# Binder contacts along the strand edge and helices of TsaE

The target is the tRNA threonylcarbamoyladenosine biosynthesis protein TsaE from Cellvibrionales.

Target sequence: MIIFGNLVGRILLDCRPEKAKKATLLFFEGDLGVGKTTICKGILNSSGYDGIVKSPTYNLVETYELASSRYHHFDFYRLGSPEELDYIGIRDYFQSGDICLVEWPDRGKGFLPAPDLCLKISAKRNGRELNIESKTQLGELCLNHLSIAKENQLGL

Starting minibinder: ALKIRVRLPENPSKAAGLEAISLHFELFRLKNKLKKMPKNSKKYKKGKKKAKKLYKKISKFMEVEVD

Here is the predicted structure of the unmutated complex.
């Protein structure tokens, strides 16, 4: 899971425009303990952060000022209502060039922009399965990069 | 809209995982080069064989399906 986060983090930085006009937004869905925070740690690791990463379940957001970008890690598991996002000024976190990692995005429905990537993580008998989708140009570029590893799609 | 499925094996070694990331980017660069080559050239055929080897190594860490 953390190594997959490292891969995703590097792909995000390679795919985003040099002068981003808006924040890059990733949603992480799945049950408690499935690996959402572990992927978020892997993404932060890819930008040089090697410290402790805990999901900000009670504080709602933790911000990381890294050399490549500013990252905001959100966890809405304990969000009482979506309107609480207005109290924390959620829209101020969606700045140009920032990367937002959102756990439990459904709890904030109606107050979040459309994501560039939505990762739905499930446990399987011998590992993890991720269903990843995007409807944005940036997200589709990232998914095309990820899909290069499929033999039938090498174009050969 | 684009949708993919990724399968990750349980408990891969850190070294194997880091190698797979390096190989993924090598494959990405190789595929981009191959798109620009004459398909009957020696370089294209050698590159295609290399791409298949890279894919097989990467697939031990990560399997990708496009929906």
């Amino acid at each position: 899971m953390i190594i997959f986060g490292n891969l995703v983090g590097r792909i995000l930085l390679d795919c985003r425009p040099e002068k981003a006009k808006k924040a890059t937004l990733l949603f992480f869905e799945g049950d408690l303990g499935v690996g959402k925070t572990t992927i978020c740690k892997g993404i932060l690791n890819s930008s040089g952060y090697d410290g402790i990463v805990k999901s900000p379940t009670y504080n709602l957001v933790e911000t990381y000022e890294l050399a490549s970008s500013r990252y905001h890690h959100f966890d809405f598991y304990r969000l009482g209502s979506p309107e609480e996002l207005d109290y924390i000024g959620i829209r101020d976190y969606f700045q140009s060039g920032d990367i937002c990692l959102v756990e439990w995005p459904d709890r904030g429905k109606g107050f979040l922009p459309a994501p560039d990537l939505c990762l739905k993580i499930s446990a399987k008998r011998n590992g993890r399965e991720l269903n990843i989708e995007s409807k944005t140009q940036l997200g589709e570029l990232c998914l095309n990069h990820l899909s290069i590893a499929k033999e039938n799609q090498l174009g050969l | 809209a684009l949708k993919i499925r990724v399968r990750l094996p349980e408990n891969p070694s850190k070294a194997a995982g880091l190698e797979a990331i390096s190989l993924h980017f090598e494959l990405f660069r190789l595929k981009n080069k191959l798109k620009k080559m004459p398909k009957n050239s020696k370089k294209y055929k050698k590159g295609k064989k290399k791409a298949k080897k890279l894919y097989k190594k990467i697939s031990k860490f990560m399997e990708v399906e496009v929906d």

All structures and binding changes come from a model's assessment of each variant's interface, not from measurement.

## The first strand and first helix

The first design combines A1K, at the binder's N-terminus, with L18M in its first helix, and predicted affinity is essentially unchanged. K1 keeps the backbone hydrogen bond to target E140, adds a salt bridge to E133 and touches K135, while M18 meets target I3 as leucine does. The extra charge pair brings no evident gain, and the starting design remains the current lead.

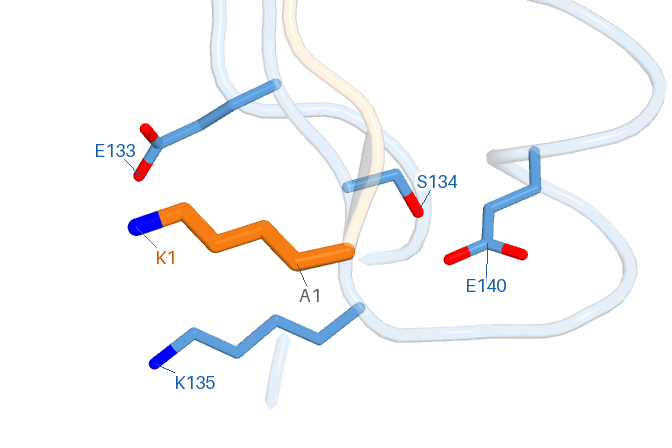
A1K near target E133, K135 and E140, with the old side chain gray, the new one orange and target residues blue. Dashes in these pictures mark polar contacts in a single prediction; some don't hold up in repeat predictions, and the text doesn't count them.

With V6N and L18Y, computed binding goes down sharply. The model cannot place this binder reliably, so its contacts are unknown. In the current lead, V6 pairs its backbone with target L130 and rests against F4. A polar amide plausibly suits that oily spot poorly, though the bulkier Y18 may contribute.

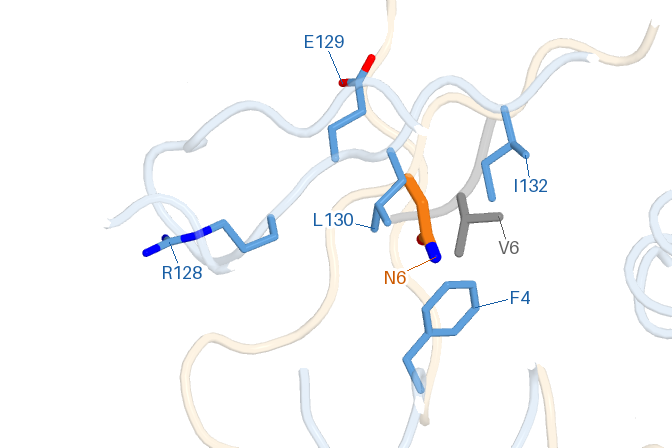
V6N, overlaid on the earlier design's pose, near target F4, L130 and I132.

F28T with F61M is predicted to be severely damaging, again leaving the binding mode uncertain. The edits remove rings from both binder helices: F28 lies against target H145 and I148, and F61 against I3. Either loss could matter.

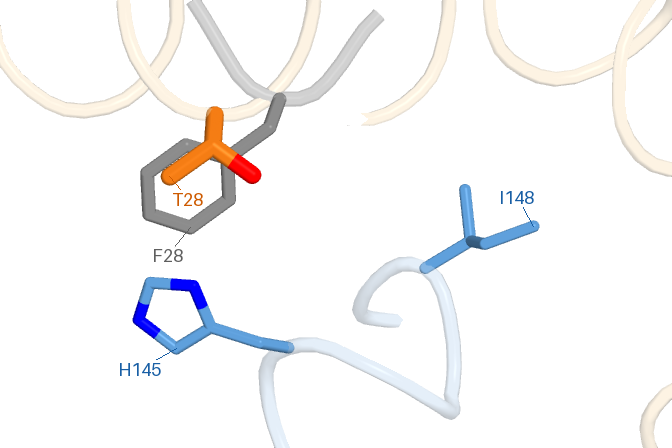
F28T beside target H145 and I148.

Predicted affinity is far lower for R5I plus K31R. Isoleucine in the first strand cannot make the salt bridge to target E129 or the hydrogen bond to N131 that R5 provides. In the first helix, R31 leaves target I148 for L156 and the backbone of N144. The pose shifts, and binder L2 switches its backbone pairing from target S134 to I132, suggesting a disturbed strand register.

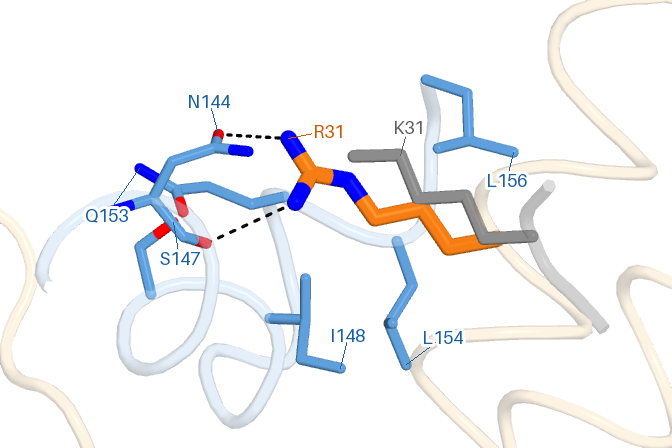
K31R with target N144, I148 and L156.

F25E and F28L together make predicted affinity fall steeply. Binder F25 covers target L7, R10 and H145, whereas glutamate keeps only a salt bridge to R10. L28 reaches H145 but not I148, and binder H24 loses its hold on the H145 side chain. A charge pair seems a poor substitute for this broad aromatic cover.

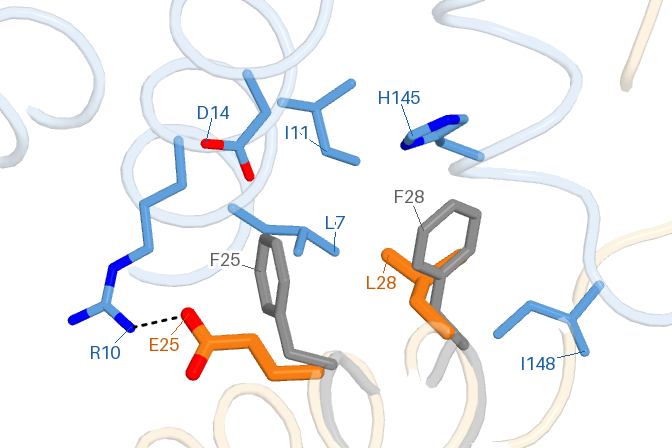
F25E and F28L facing target L7, R10, H145 and I148.

## Around the ends of the first strand

Computed binding goes up with L2M and N11D. Like leucine, M2 pairs with the backbone of target S134 and lies against E140, L143 and N144. In the loop after the strand, N11 has no lasting contact, but D11 hydrogen-bonds to the backbone of target M1. That new anchor may help, although the edits are not tested separately. Both carry forward in the new current lead.

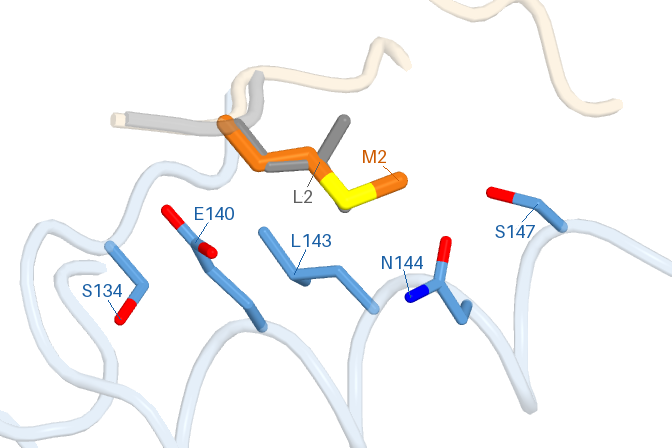
L2M among target S134, E140, L143 and N144.

G17N, in the first helix, gives lower predicted affinity. Glycine only grazes target I3, and asparagine presses against it. The added contact probably costs more than it returns, since it sets a polar group against a hydrocarbon side chain.

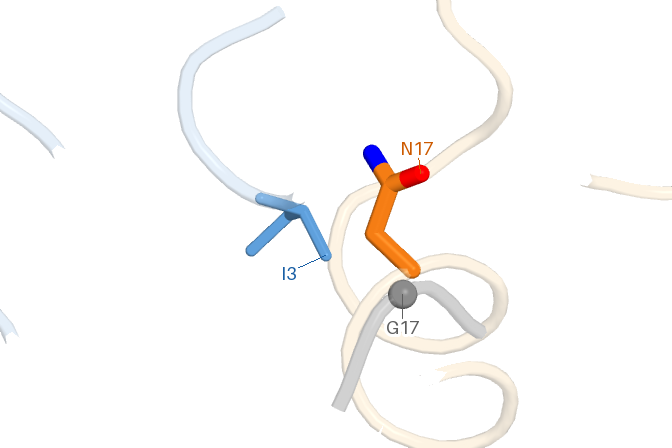
G17N next to target I3.

## The target's C-terminal helix and tail

Y55R, in the binder's second helix, is predicted to be advantageous. Tyrosine lies along target A149, K150 and E151. Arginine stays against A149 and E151 and adds a salt bridge to the latter, while binder K31 gains contacts with target I148 and L156. A long, positively charged hydrogen-bond donor appears to suit this stretch, and R55 joins the current lead.

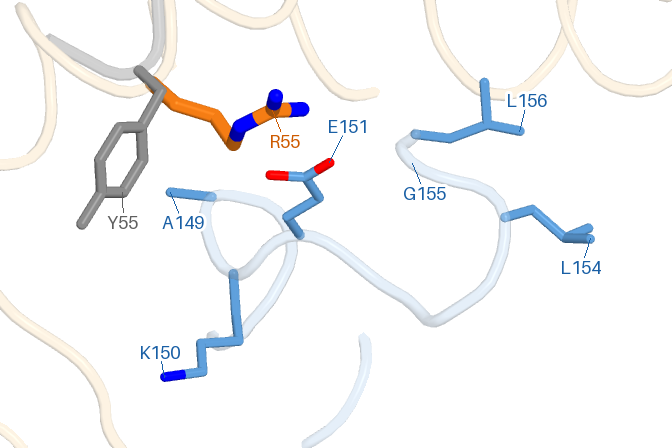
Y55R alongside target A149, K150 and E151.

On its own, F28H is predicted to be tolerated, with no clear gain, so F28 stays. Histidine touches target H145 and I148 just as phenylalanine does. Given the designs carrying threonine or leucine here, a flat ring may matter more than hydrophobicity.

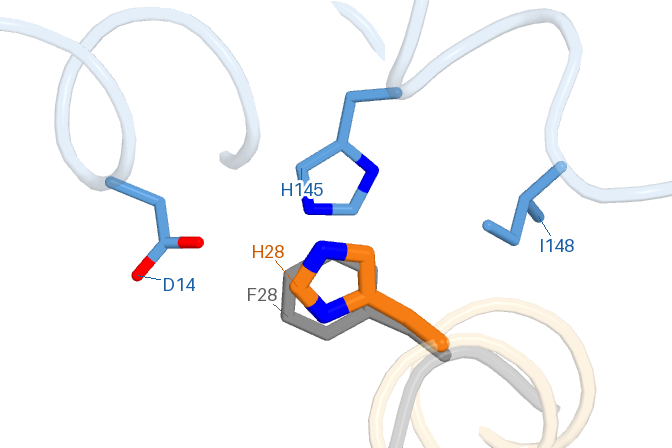
F28H near target D14, H145 and I148.

## Along the paired strands

Predicted affinity holds level with A1S and I4V, and neither is adopted. S1 retains the backbone bond to target E140 and touches K135. The shorter V4 keeps its backbone pairing with target I132 and its contact with L143, but loses side-chain contact with I132 and L146. Binder M62 now reaches L146, perhaps compensating.

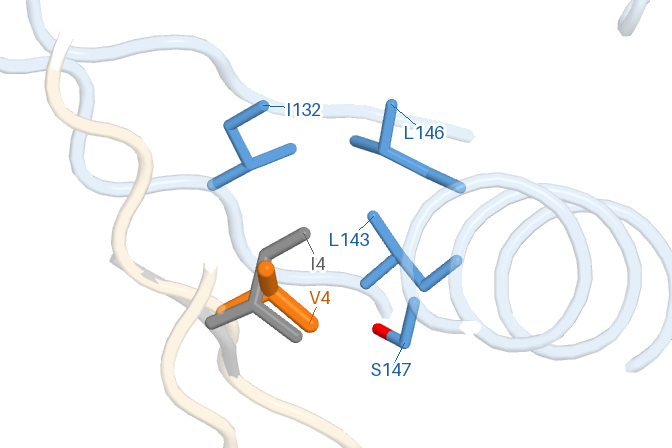
I4V facing target I132, L143 and L146.

Pairing L8V with R55F makes computed binding go down. V8 preserves the strand's contacts with target F4, L130 and R128, and also touches M1. F55 lies along target A149 to E151 but cannot form the salt bridge. Since the other ring, tyrosine, also trails arginine here, F55 is the likelier cause.

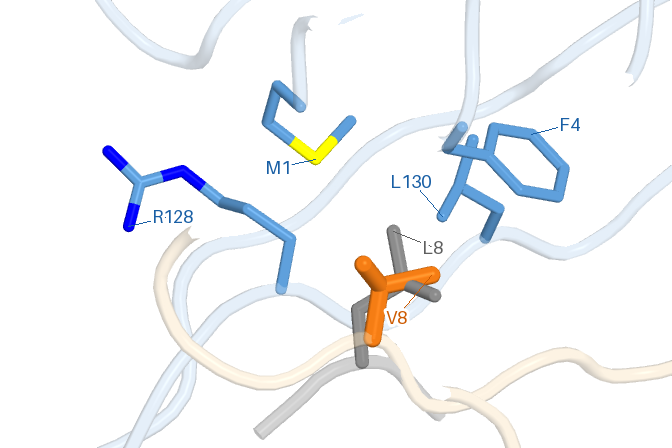
L8V amid target M1, F4, R128 and L130.

Predicted affinity falls with M2P and L27F. P2 still bonds to the backbone of target S134 but loses N144, and binder A1 lets go of target E140. In the first helix, F27 keeps target I148 but not A149, while binder H24 and F28 both lose I148. Proline may constrain the strand's start, or the larger ring may crowd its neighbors.

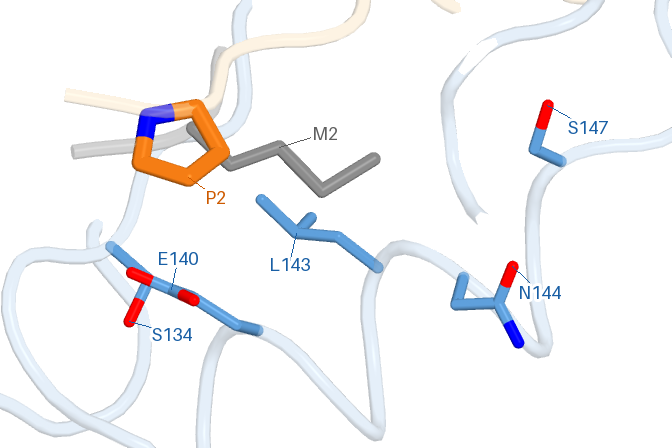
M2P by target S134, E140, L143 and N144.

## Where the binder's helices meet the target

H24Q with F28S leaves predicted affinity much lower. Binder H24 nestles among target L7, H145, L146 and I148, hydrogen-bonding to H145 and its backbone. Glutamine only brushes these residues, S28 scarcely reaches I148, and binder F25 loses H145 too. Removing both rings apparently empties the center of the helical interface.

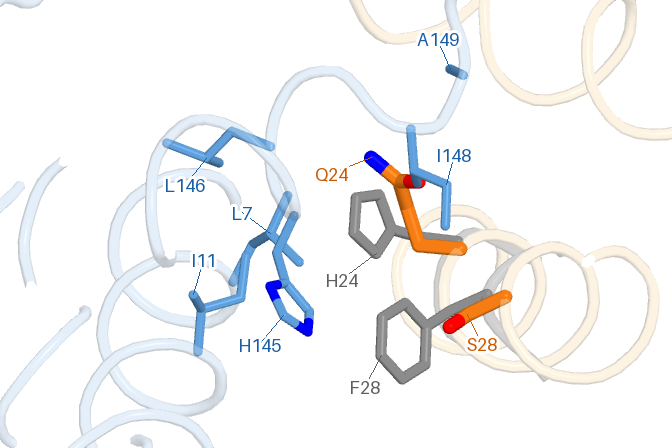
H24Q and F28S opposite target L7, H145, L146 and I148.

For A1S together with K31H, predicted affinity rises. S1 makes the same backbone bond to target E140 as alanine. H31 gives up lysine's hydrogen bond to the backbone of target I148 but stays against I148 and L156, and binder R55 now bonds to that backbone. The earlier neutral design containing S1 points toward H31 as the contributor, without isolating it. Both edits enter the current lead.

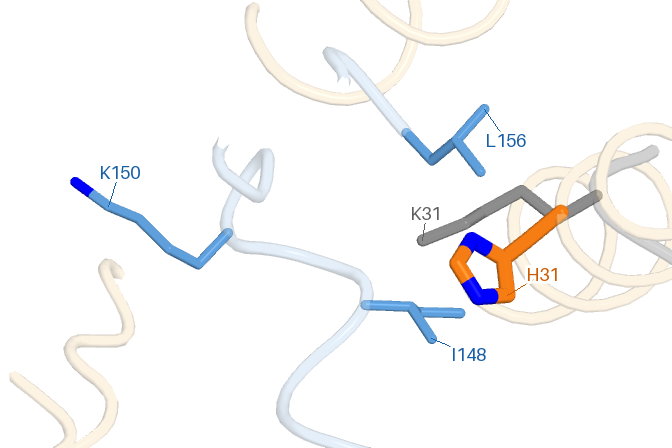
K31H with target I148, K150 and L156.

The combination of L18Y and R55V is predicted to be damaging. Y18 reaches target I3, with which L18 now has no consistent contact. V55 touches target A149 and Q153 but forfeits arginine's hydrogen bonds to the backbones of I148 and L156, and binder L34 and Y44 lose L156. A looser grip on the tail is a plausible cause.

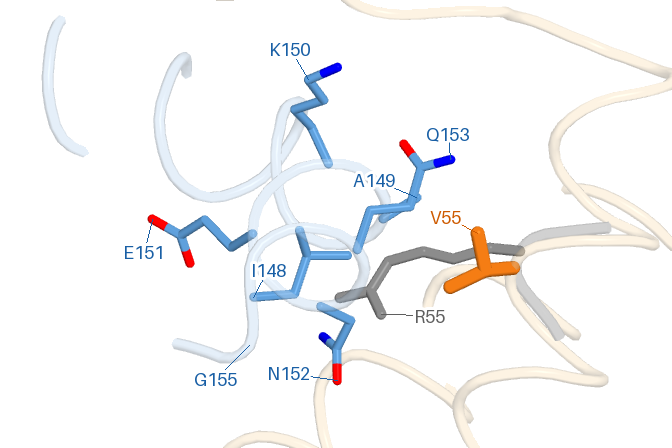
R55V near target I148, A149, E151 and Q153.

Computed binding goes down a long way with L8I and R55Y. I8 reproduces leucine's contacts with target F4, L130 and R128. The restored tyrosine touches only target A149, and binder K48 releases target L154 to L156. This again suggests that arginine helps hold the tail, although a cost from isoleucine's branching cannot be excluded.

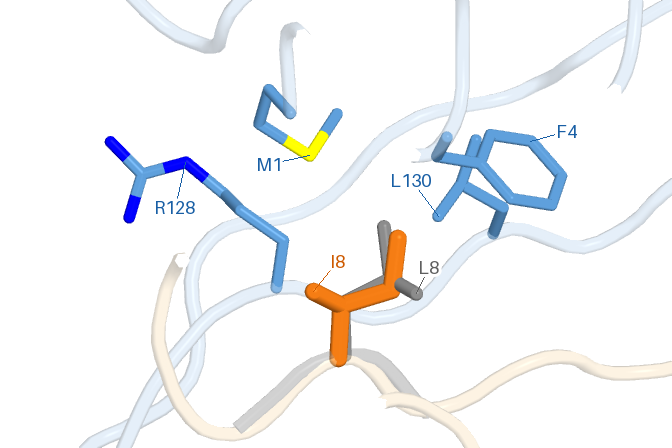
L8I beside target F4, R128 and L130.

L34D plus V64L brings a large fall in predicted affinity. In the first helix, L34 rests against target L156, whereas aspartate finds no stable partner, and binder Y44 loses L156 as well. In the second strand, L64 spreads from target A149 onto L146, S147 and K150, while binder I4 loses L146. Lost nonpolar cover and crowding are both possible explanations.

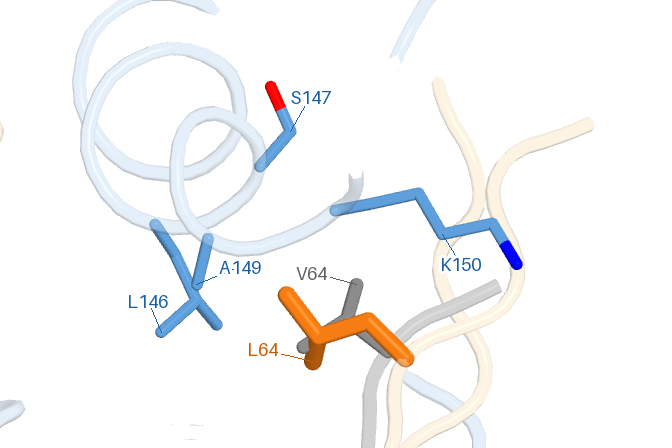
V64L against target L146, S147, A149 and K150.

## What the target asks of a binder

The best design carries A1S, L2M, N11D, K31H and Y55R. Its predicted affinity is far higher than that of the starting design, and its interface is modelled with confidence.

Final sequence: SMKIRVRLPEDPSKAAGLEAISLHFELFRLHNKLKKMPKNSKKYKKGKKKAKKLRKKISKFMEVEVD

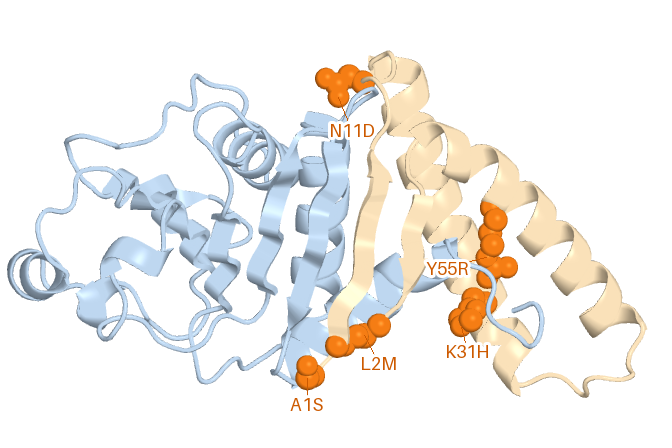
The final complex, with the target pale blue, the binder pale orange and side chains that differ from the start as orange spheres.

The predictions favor a first strand paired with the target's edge from R128 to S134. Nonpolar side chains at binder positions 2, 4, 6 and 8 meet target L143, I132, F4 and L130, while binder R5 and R7 complement target E129. Binder D11 adds a bond to the target's N-terminus, and position 1 accepts some variety.

Against target L7, H145 and I148, the predictions favor rings: histidine at binder position 24, phenylalanine at 25, and either at 28. At the target's tail they favor arginine at binder position 55, with H31 and L34 covering target L156.

The clearest thing to avoid is asparagine at binder position 17. Evidence from paired edits also argues against polar residues at 6 or 34, proline at 2, losing the arginine at 5 or 55, and stripping the rings from the first helix.